Side-chain swaps in a minibinder against a phage zinc ribbon protein

The surface this binder covers is a helical face of a zinc ribbon domain-containing protein from an unclassified Caudoviricetes virus. It mixes leucines, isoleucines and alanines with charged side chains, and the 80-residue minibinder lays its third and fourth helices across it. Every structure and outcome here comes from a prediction model, and none rests on a binding measurement.

Target sequence: MDQCYKCRRAIPTYETNVGRNNEDLCNACYSDQTNSTLTDIQLAAKIQKFALDINRGLTYPLESLDRLIELGEAAKKFKEEN

Starting binder: SMSPAEIRRELKRLLKEAPRMSPEEIERAAREFVARQTTPESRAALMDALLEELREYRRSGDVTPEILLFQAAVFLALLQ

Each variant is made from the current lead, meaning the best design so far, and is judged against it. All swaps are in the binder.

We begin with p.Arg58Tyr. Arg58, in helix 3, lies against target Leu65, Asp66 and Ile69 and forms a salt bridge with Asp66. Predicted binding trails that of the starting design. Tyrosine keeps those neighbours and hydrogen-bonds to Asp66, but a neutral hydroxyl is probably a poor substitute for the charge pair.

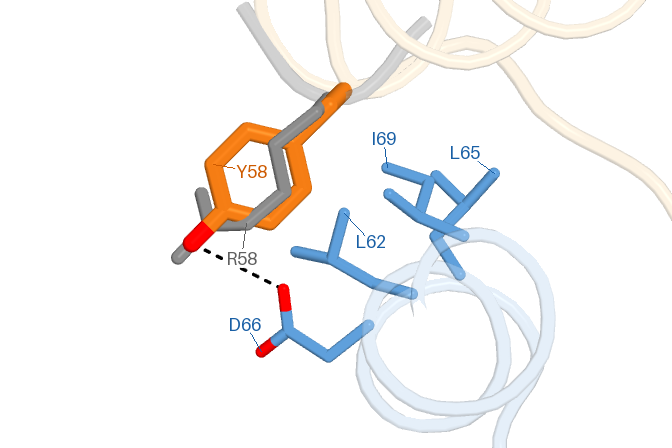
The p.Arg58Tyr swap near target Leu65, Asp66 and Ile69, with the old side chain gray, the new one orange and target residues blue. Each close-up shows one of several predicted models, with close polar atoms joined by dashes; only those that persist from model to model count as bonds in the text.

Next, p.Met47Arg replaces a helix 3 methionine that rests on target Ala75 and Lys76. We'd expect stronger binding here, and this becomes the current lead. Arg47 lies along target Lys79, while binder Leu68 picks up target Phe50 and binder Leu76 reaches target Gln48, though some packing on target Ile69 and Leu68 is lost. Arginine beside lysine is hardly attractive, so the benefit may come from the helices settling differently.

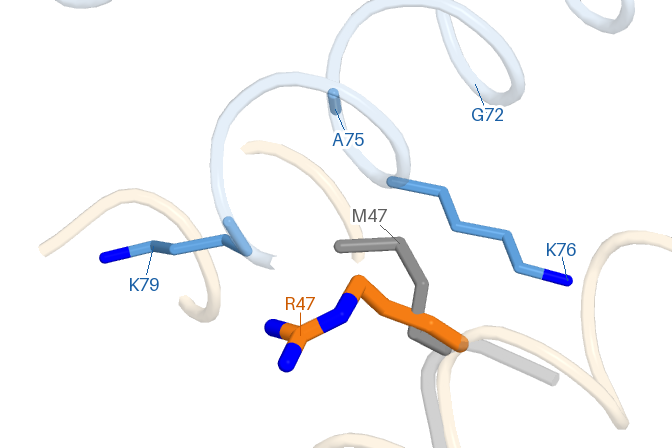
The p.Met47Arg swap near target Ala75, Lys76 and Lys79.

The p.Leu69Tyr swap alters a helix 4 leucine touching target Ala51 and Asn55. The prediction flags a possible affinity loss. Tyrosine adds target Ile54 to those contacts, but binder Leu68 comes off target Phe50, suggesting that the ring fits at its neighbour's expense.

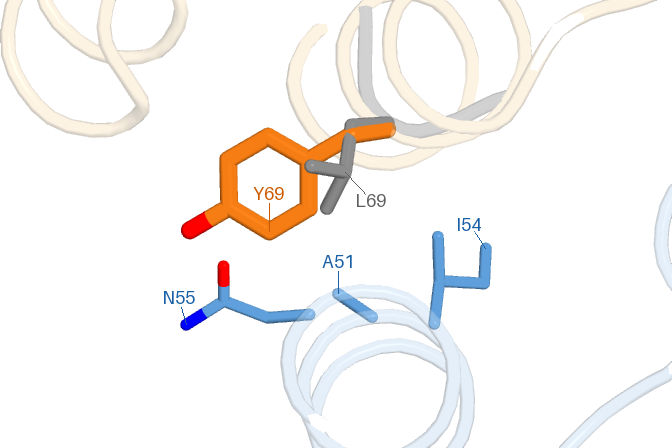
The p.Leu69Tyr swap near target Ala51, Ile54 and Asn55.

With p.Leu79Glu, an acid replaces the helix 4 leucine that sits on target Leu43 and Ala44. The variant loses much of its predicted affinity, and the model cannot place it reliably. Pressing a carboxylate against nonpolar side chains is a likely cause.

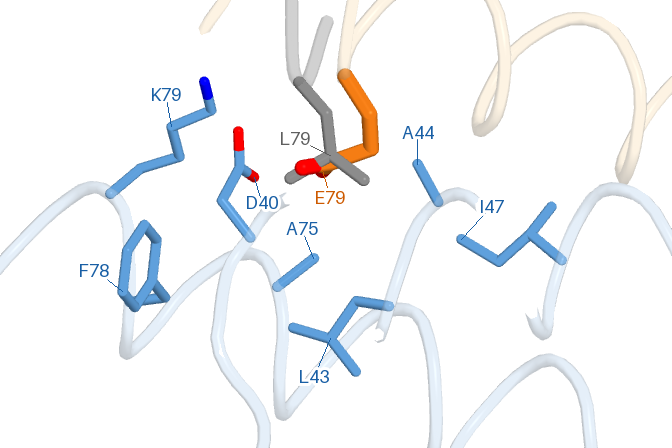
The p.Leu79Glu swap near target Asp40, Leu43, Ala44 and Ile47.

In p.Ala72Tyr + p.Leu76His, both swaps fall in helix 4, where Ala72 meets target Phe50 and Leu76 meets target Ala44 and Gln48. The pair seems to hurt modelled binding badly, leaving no dependable complex. Tyrosine may be too large for alanine's space, or histidine too polar for leucine's, and we can't separate the two.

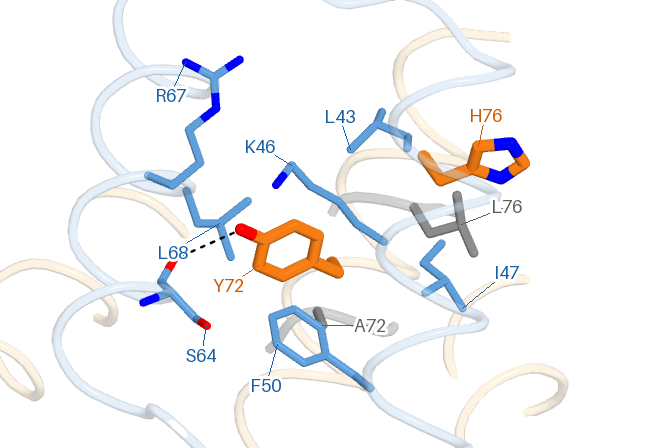
The p.Ala72Tyr + p.Leu76His swaps near target Leu43, Ile47, Phe50 and Leu68.

The p.Leu78Ile swap changes a helix 4 residue that only grazes target Lys79. Computed binding falls far behind the current lead's, with no trustworthy binding geometry. So slight a contact doesn't explain that. Isoleucine branches close to the backbone and might disturb the binder's own helix packing.

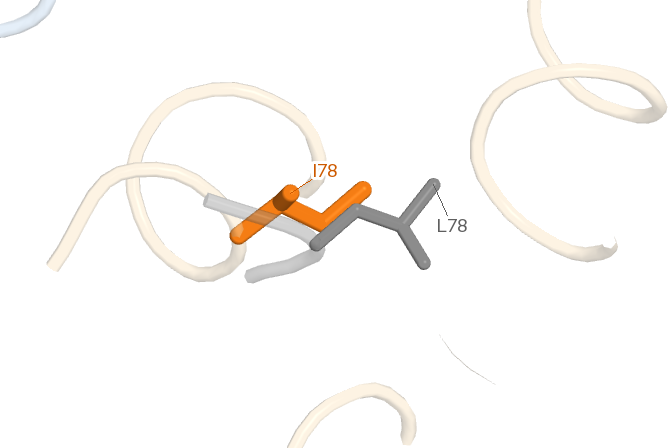
The p.Leu78Ile swap, with no target residue near enough to be drawn.

Now take p.Asp48Ala + p.Val63Thr. Asp48, in helix 3, forms a salt bridge with target Lys76, and Val63, in the loop between helices 3 and 4, touches target Pro61. We'd expect much weaker binding, and the model settles on no clear arrangement. The variant both removes a charge pair and puts a hydroxyl into a nonpolar contact, so either swap could be responsible.

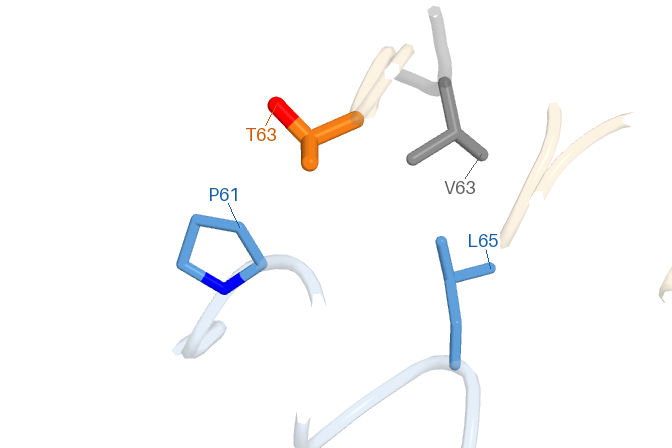
The p.Val63Thr swap near target Pro61 and Leu65.

In p.Glu24Ala + p.Asp48Ser, Glu24 is a helix 2 residue with no consistent target contact, and Asp48 is again the partner of target Lys76. The prediction suggests little change in affinity, so the lead stays. Ala24 remains off the interface, Ser48 just brushes Lys76, and binder Arg47 sits close to the like charge of target Lys79. The salt bridge looks dispensable, which shifts suspicion for the previous result toward Thr63 without proving it.

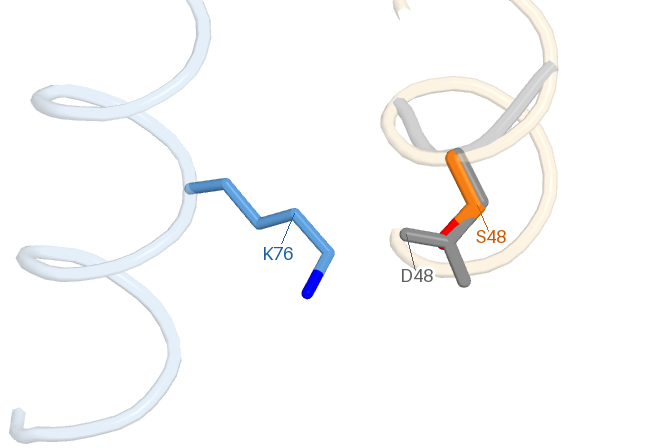
The p.Asp48Ser swap near target Lys76.

The p.Gln71Tyr swap enlarges a helix 4 residue that makes only glancing contact with target Leu68. This variant loses predicted affinity. The ring does pack against that leucine, and binder Arg58 regains target Ile69, but binder Leu68 leaves target Phe50. Extra bulk here may prop helix 4 out of position.

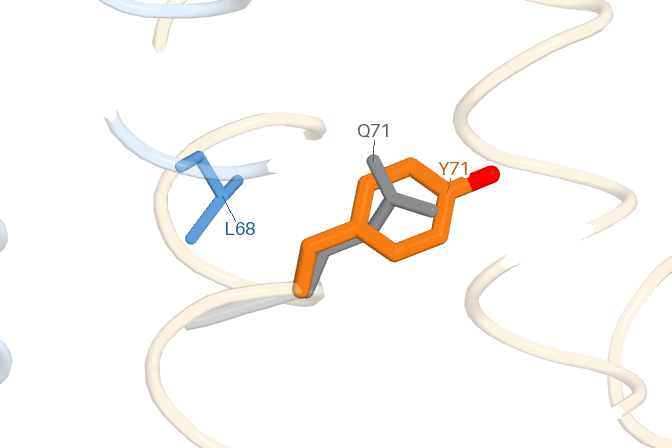
The p.Gln71Tyr swap near target Leu68.

The p.Leu51Tyr + p.Leu76Ala variant changes a leucine in each contact helix. Leu51 lies over target Gly72, Glu73 and Lys76, and Leu76 over target Ala44 and Gln48. Together the swaps appear very damaging to modelled binding, and no convincing complex emerges. Crowding at 51 and a cavity at 76 are both plausible, but neither is tested alone.

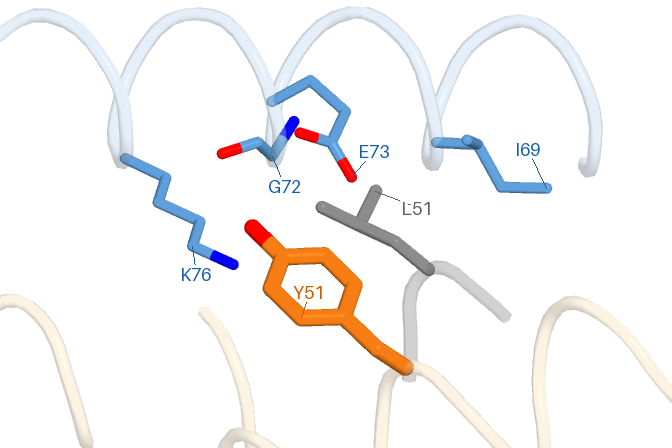
The p.Leu51Tyr swap near target Ile69, Gly72, Glu73 and Lys76.

With p.Asp48Thr + p.Gly61Arg, the aspartate paired with target Lys76 changes along with a loop glycine that scarcely reaches target Leu62. Predicted binding surpasses the current lead's, and both swaps are carried forward. Thr48 only skims Lys76, while Arg61 packs against Leu62. Binder Arg58 trades packing on target Asp66 for Ile69, and binder Arg47 lies near target Lys79's positive charge. Arginine's long hydrocarbon stem covering a leucine is a reasonable explanation, though the credit belongs to the pair.

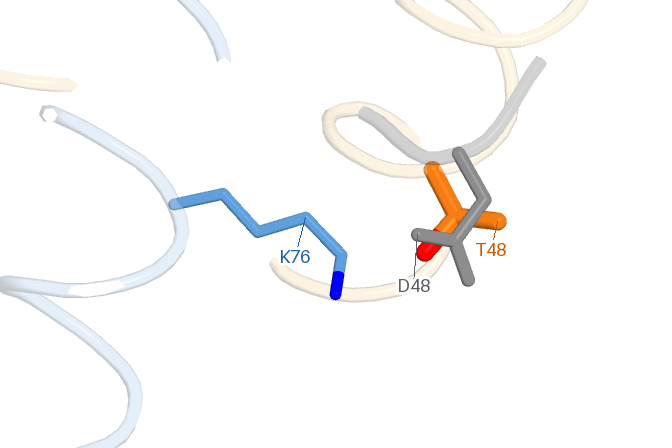
The p.Asp48Thr swap near target Lys76.

The p.Leu79Ile swap acts on a leucine that, in this lead, touches target Asp40, Leu43, Ala44 and Ala75. We'd expect far weaker binding, and the binder's placement becomes uncertain. Isoleucine is as large and as greasy as leucine. Since both it and glutamate fare badly, this site seems to need leucine's shape as well as its nonpolar character.

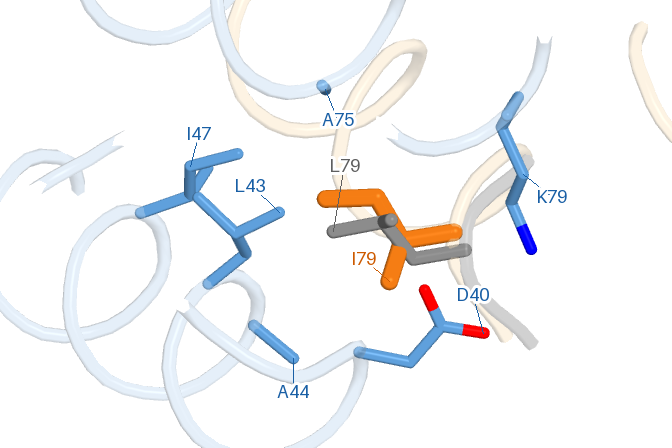
The p.Leu79Ile swap near target Asp40, Leu43, Ala44 and Ala75.

In p.Leu51Ile + p.Leu54Ala, both swaps lie in helix 3. Leu51 covers target Gly72, Glu73 and Lys76, and Leu54 covers target Leu65, Leu68 and Ile69. The model points to a large affinity loss. Ile51 keeps the same partners, but Ala54 holds only Ile69. Nearby contacts reshuffle, with binder Tyr57 leaving target Leu65 and binder Leu68 leaving target Phe50. The hole at 54 is the visible suspect, although isoleucine's shape may also contribute.

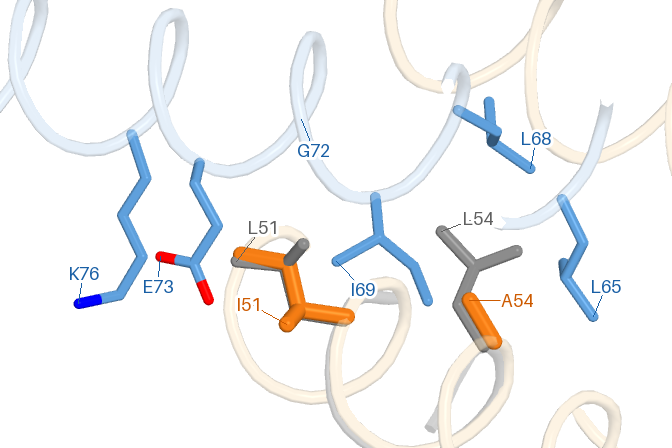
The p.Leu51Ile + p.Leu54Ala swaps near target Leu65, Leu68, Ile69, Gly72, Glu73 and Lys76.

The p.Leu51Gln swap changes only the leucine over target Gly72, Glu73 and Lys76. The variant sheds much of its computed affinity and has no reliable docked structure. Target glycine leaves a shallow hollow that leucine can fill, and an amide would probably be buried there without good hydrogen-bond partners. Along with the tyrosine and isoleucine variants, this suggests a site that is particular about both shape and polarity.

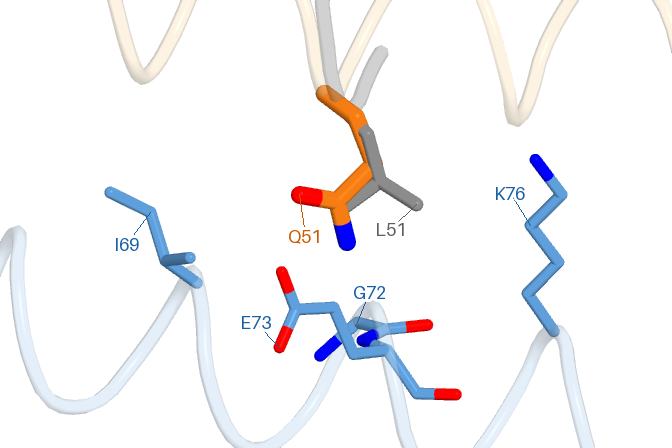
The p.Leu51Gln swap near target Ile69, Gly72, Glu73 and Lys76.

With p.Gln71Gly, the helix 4 side chain that grazes target Leu68 is removed altogether. This seems to help predicted binding, and the variant becomes the current lead. Gly71 itself still makes little contact. Elsewhere, binder Leu51 gains target Ile69, binder Val63 gains target Leu65, and binder Arg58 shifts its packing from Ile69 back to Asp66. Binder Tyr57 lets go of Leu65, and the like-charge encounter of binder Arg47 with target Lys79 eases. Glycine usually destabilizes a helix, but the room it frees may let the binder seat better, which also fits the tyrosine result.

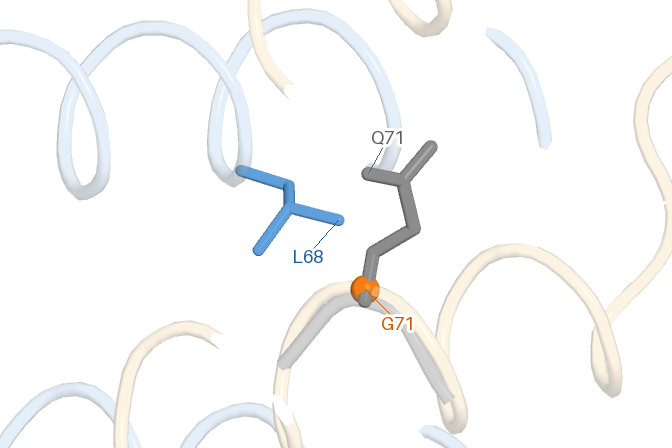
The p.Gln71Gly swap near target Leu68.

The p.Val63Ala swap trims the loop valine now resting on target Pro61 and Leu65. Modelled binding trails the current lead's. Alanine loses Pro61 and hardly reaches Leu65, and binder Leu69 slips off target Ile54, despite some new helix 4 packing on target Leu68 and Ala75. Position 63 seems to want a nonpolar side chain of valine's bulk, consistent with the threonine variant.

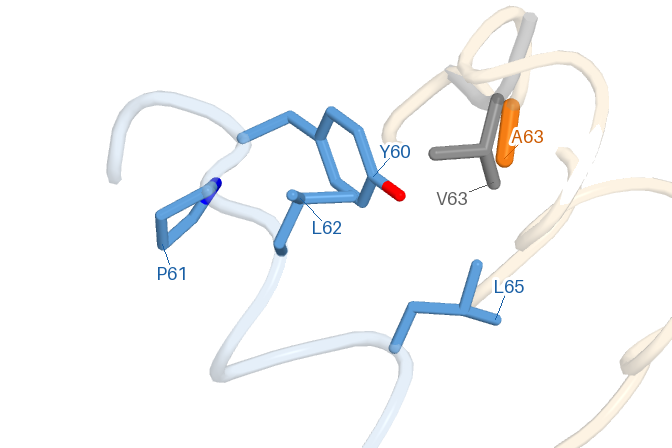
The p.Val63Ala swap near target Tyr60, Pro61, Leu62 and Leu65.

In p.Arg55Trp, the helix 3 arginine that pairs with target Glu73 becomes a large aromatic. We'd expect binding on par with the current lead's, and the swap isn't kept. Trp55 lies on target Ile69, while binder Leu51 loses that same residue and binder Leu69 loses target Ile54. The new packing apparently about offsets the lost salt bridge and contacts.

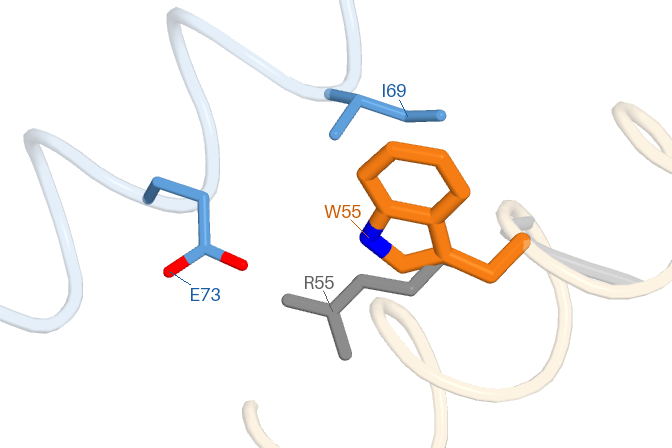
The p.Arg55Trp swap near target Ile69 and Glu73.

The p.Leu54Tyr + p.Arg58Ala variant alters the leucine on target Leu65, Leu68 and Ile69, and the arginine that touches target Leu65 and pairs with Asp66. The prediction flags a possible drop in affinity. Tyr54 keeps leucine's partners, but Ala58 retains only Leu65. Binder Val63 and Leu69 lose some packing, while the backbone of binder Leu79 gains a hydrogen bond to target Lys79. Losing the Asp66 salt bridge would fit the p.Arg58Tyr result, though crowding by Tyr54 can't be excluded.

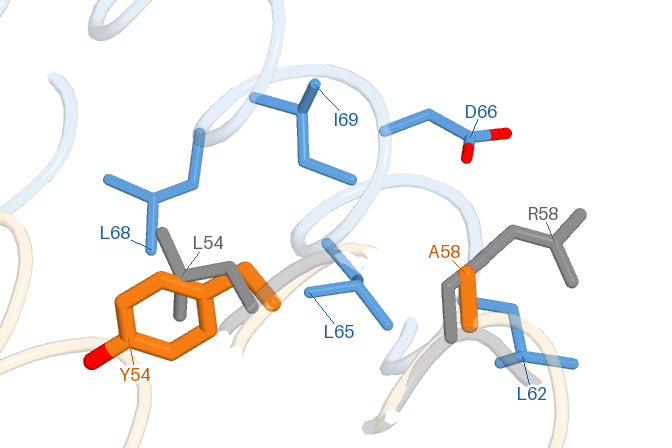
The p.Leu54Tyr + p.Arg58Ala swaps near target Leu65, Asp66, Leu68 and Ile69.

The best design overall is p.Met47Arg + p.Asp48Thr + p.Gly61Arg + p.Gln71Gly. It is predicted to bind far better than the starting design, and its interface is modelled with confidence.

Its sequence: SMSPAEIRRELKRLLKEAPRMSPEEIERAAREFVARQTTPESRAALRTALLEELREYRRSRDVTPEILLFGAAVFLALLQ

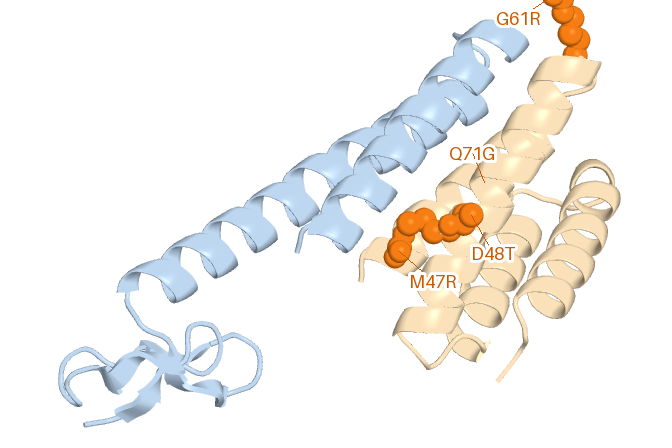
The whole final complex, with the target pale blue, the binder pale orange and the side chains that differ from the start as orange spheres.

For this target, the predictions favor a closely fitted nonpolar core. Binder Leu51 over target Gly72 and binder Leu79 on target Leu43 and Ala44 have the strongest support. Binder Leu69 does better than tyrosine by target Ala51, and binder Val63 better than alanine on target Pro61 and Leu65. Binder Leu54, Ala72 and Leu76 also look worth keeping, though they were changed only in pairs. Binder Leu68 and Phe75 complete the core but were never varied.

Around that core, the predictions favor binder Arg58 paired with target Asp66, arginine at binder position 47, and binder Arg61 on target Leu62 in combination with Thr48. The salt bridges to target Lys76 and Glu73 appear replaceable, and binder position 71 does best with no side chain. They argue against polar groups in the core, aromatic rings at binder positions 69 and 71, and treating isoleucine as a safe stand-in for leucine, even at binder position 78, which hardly meets the target.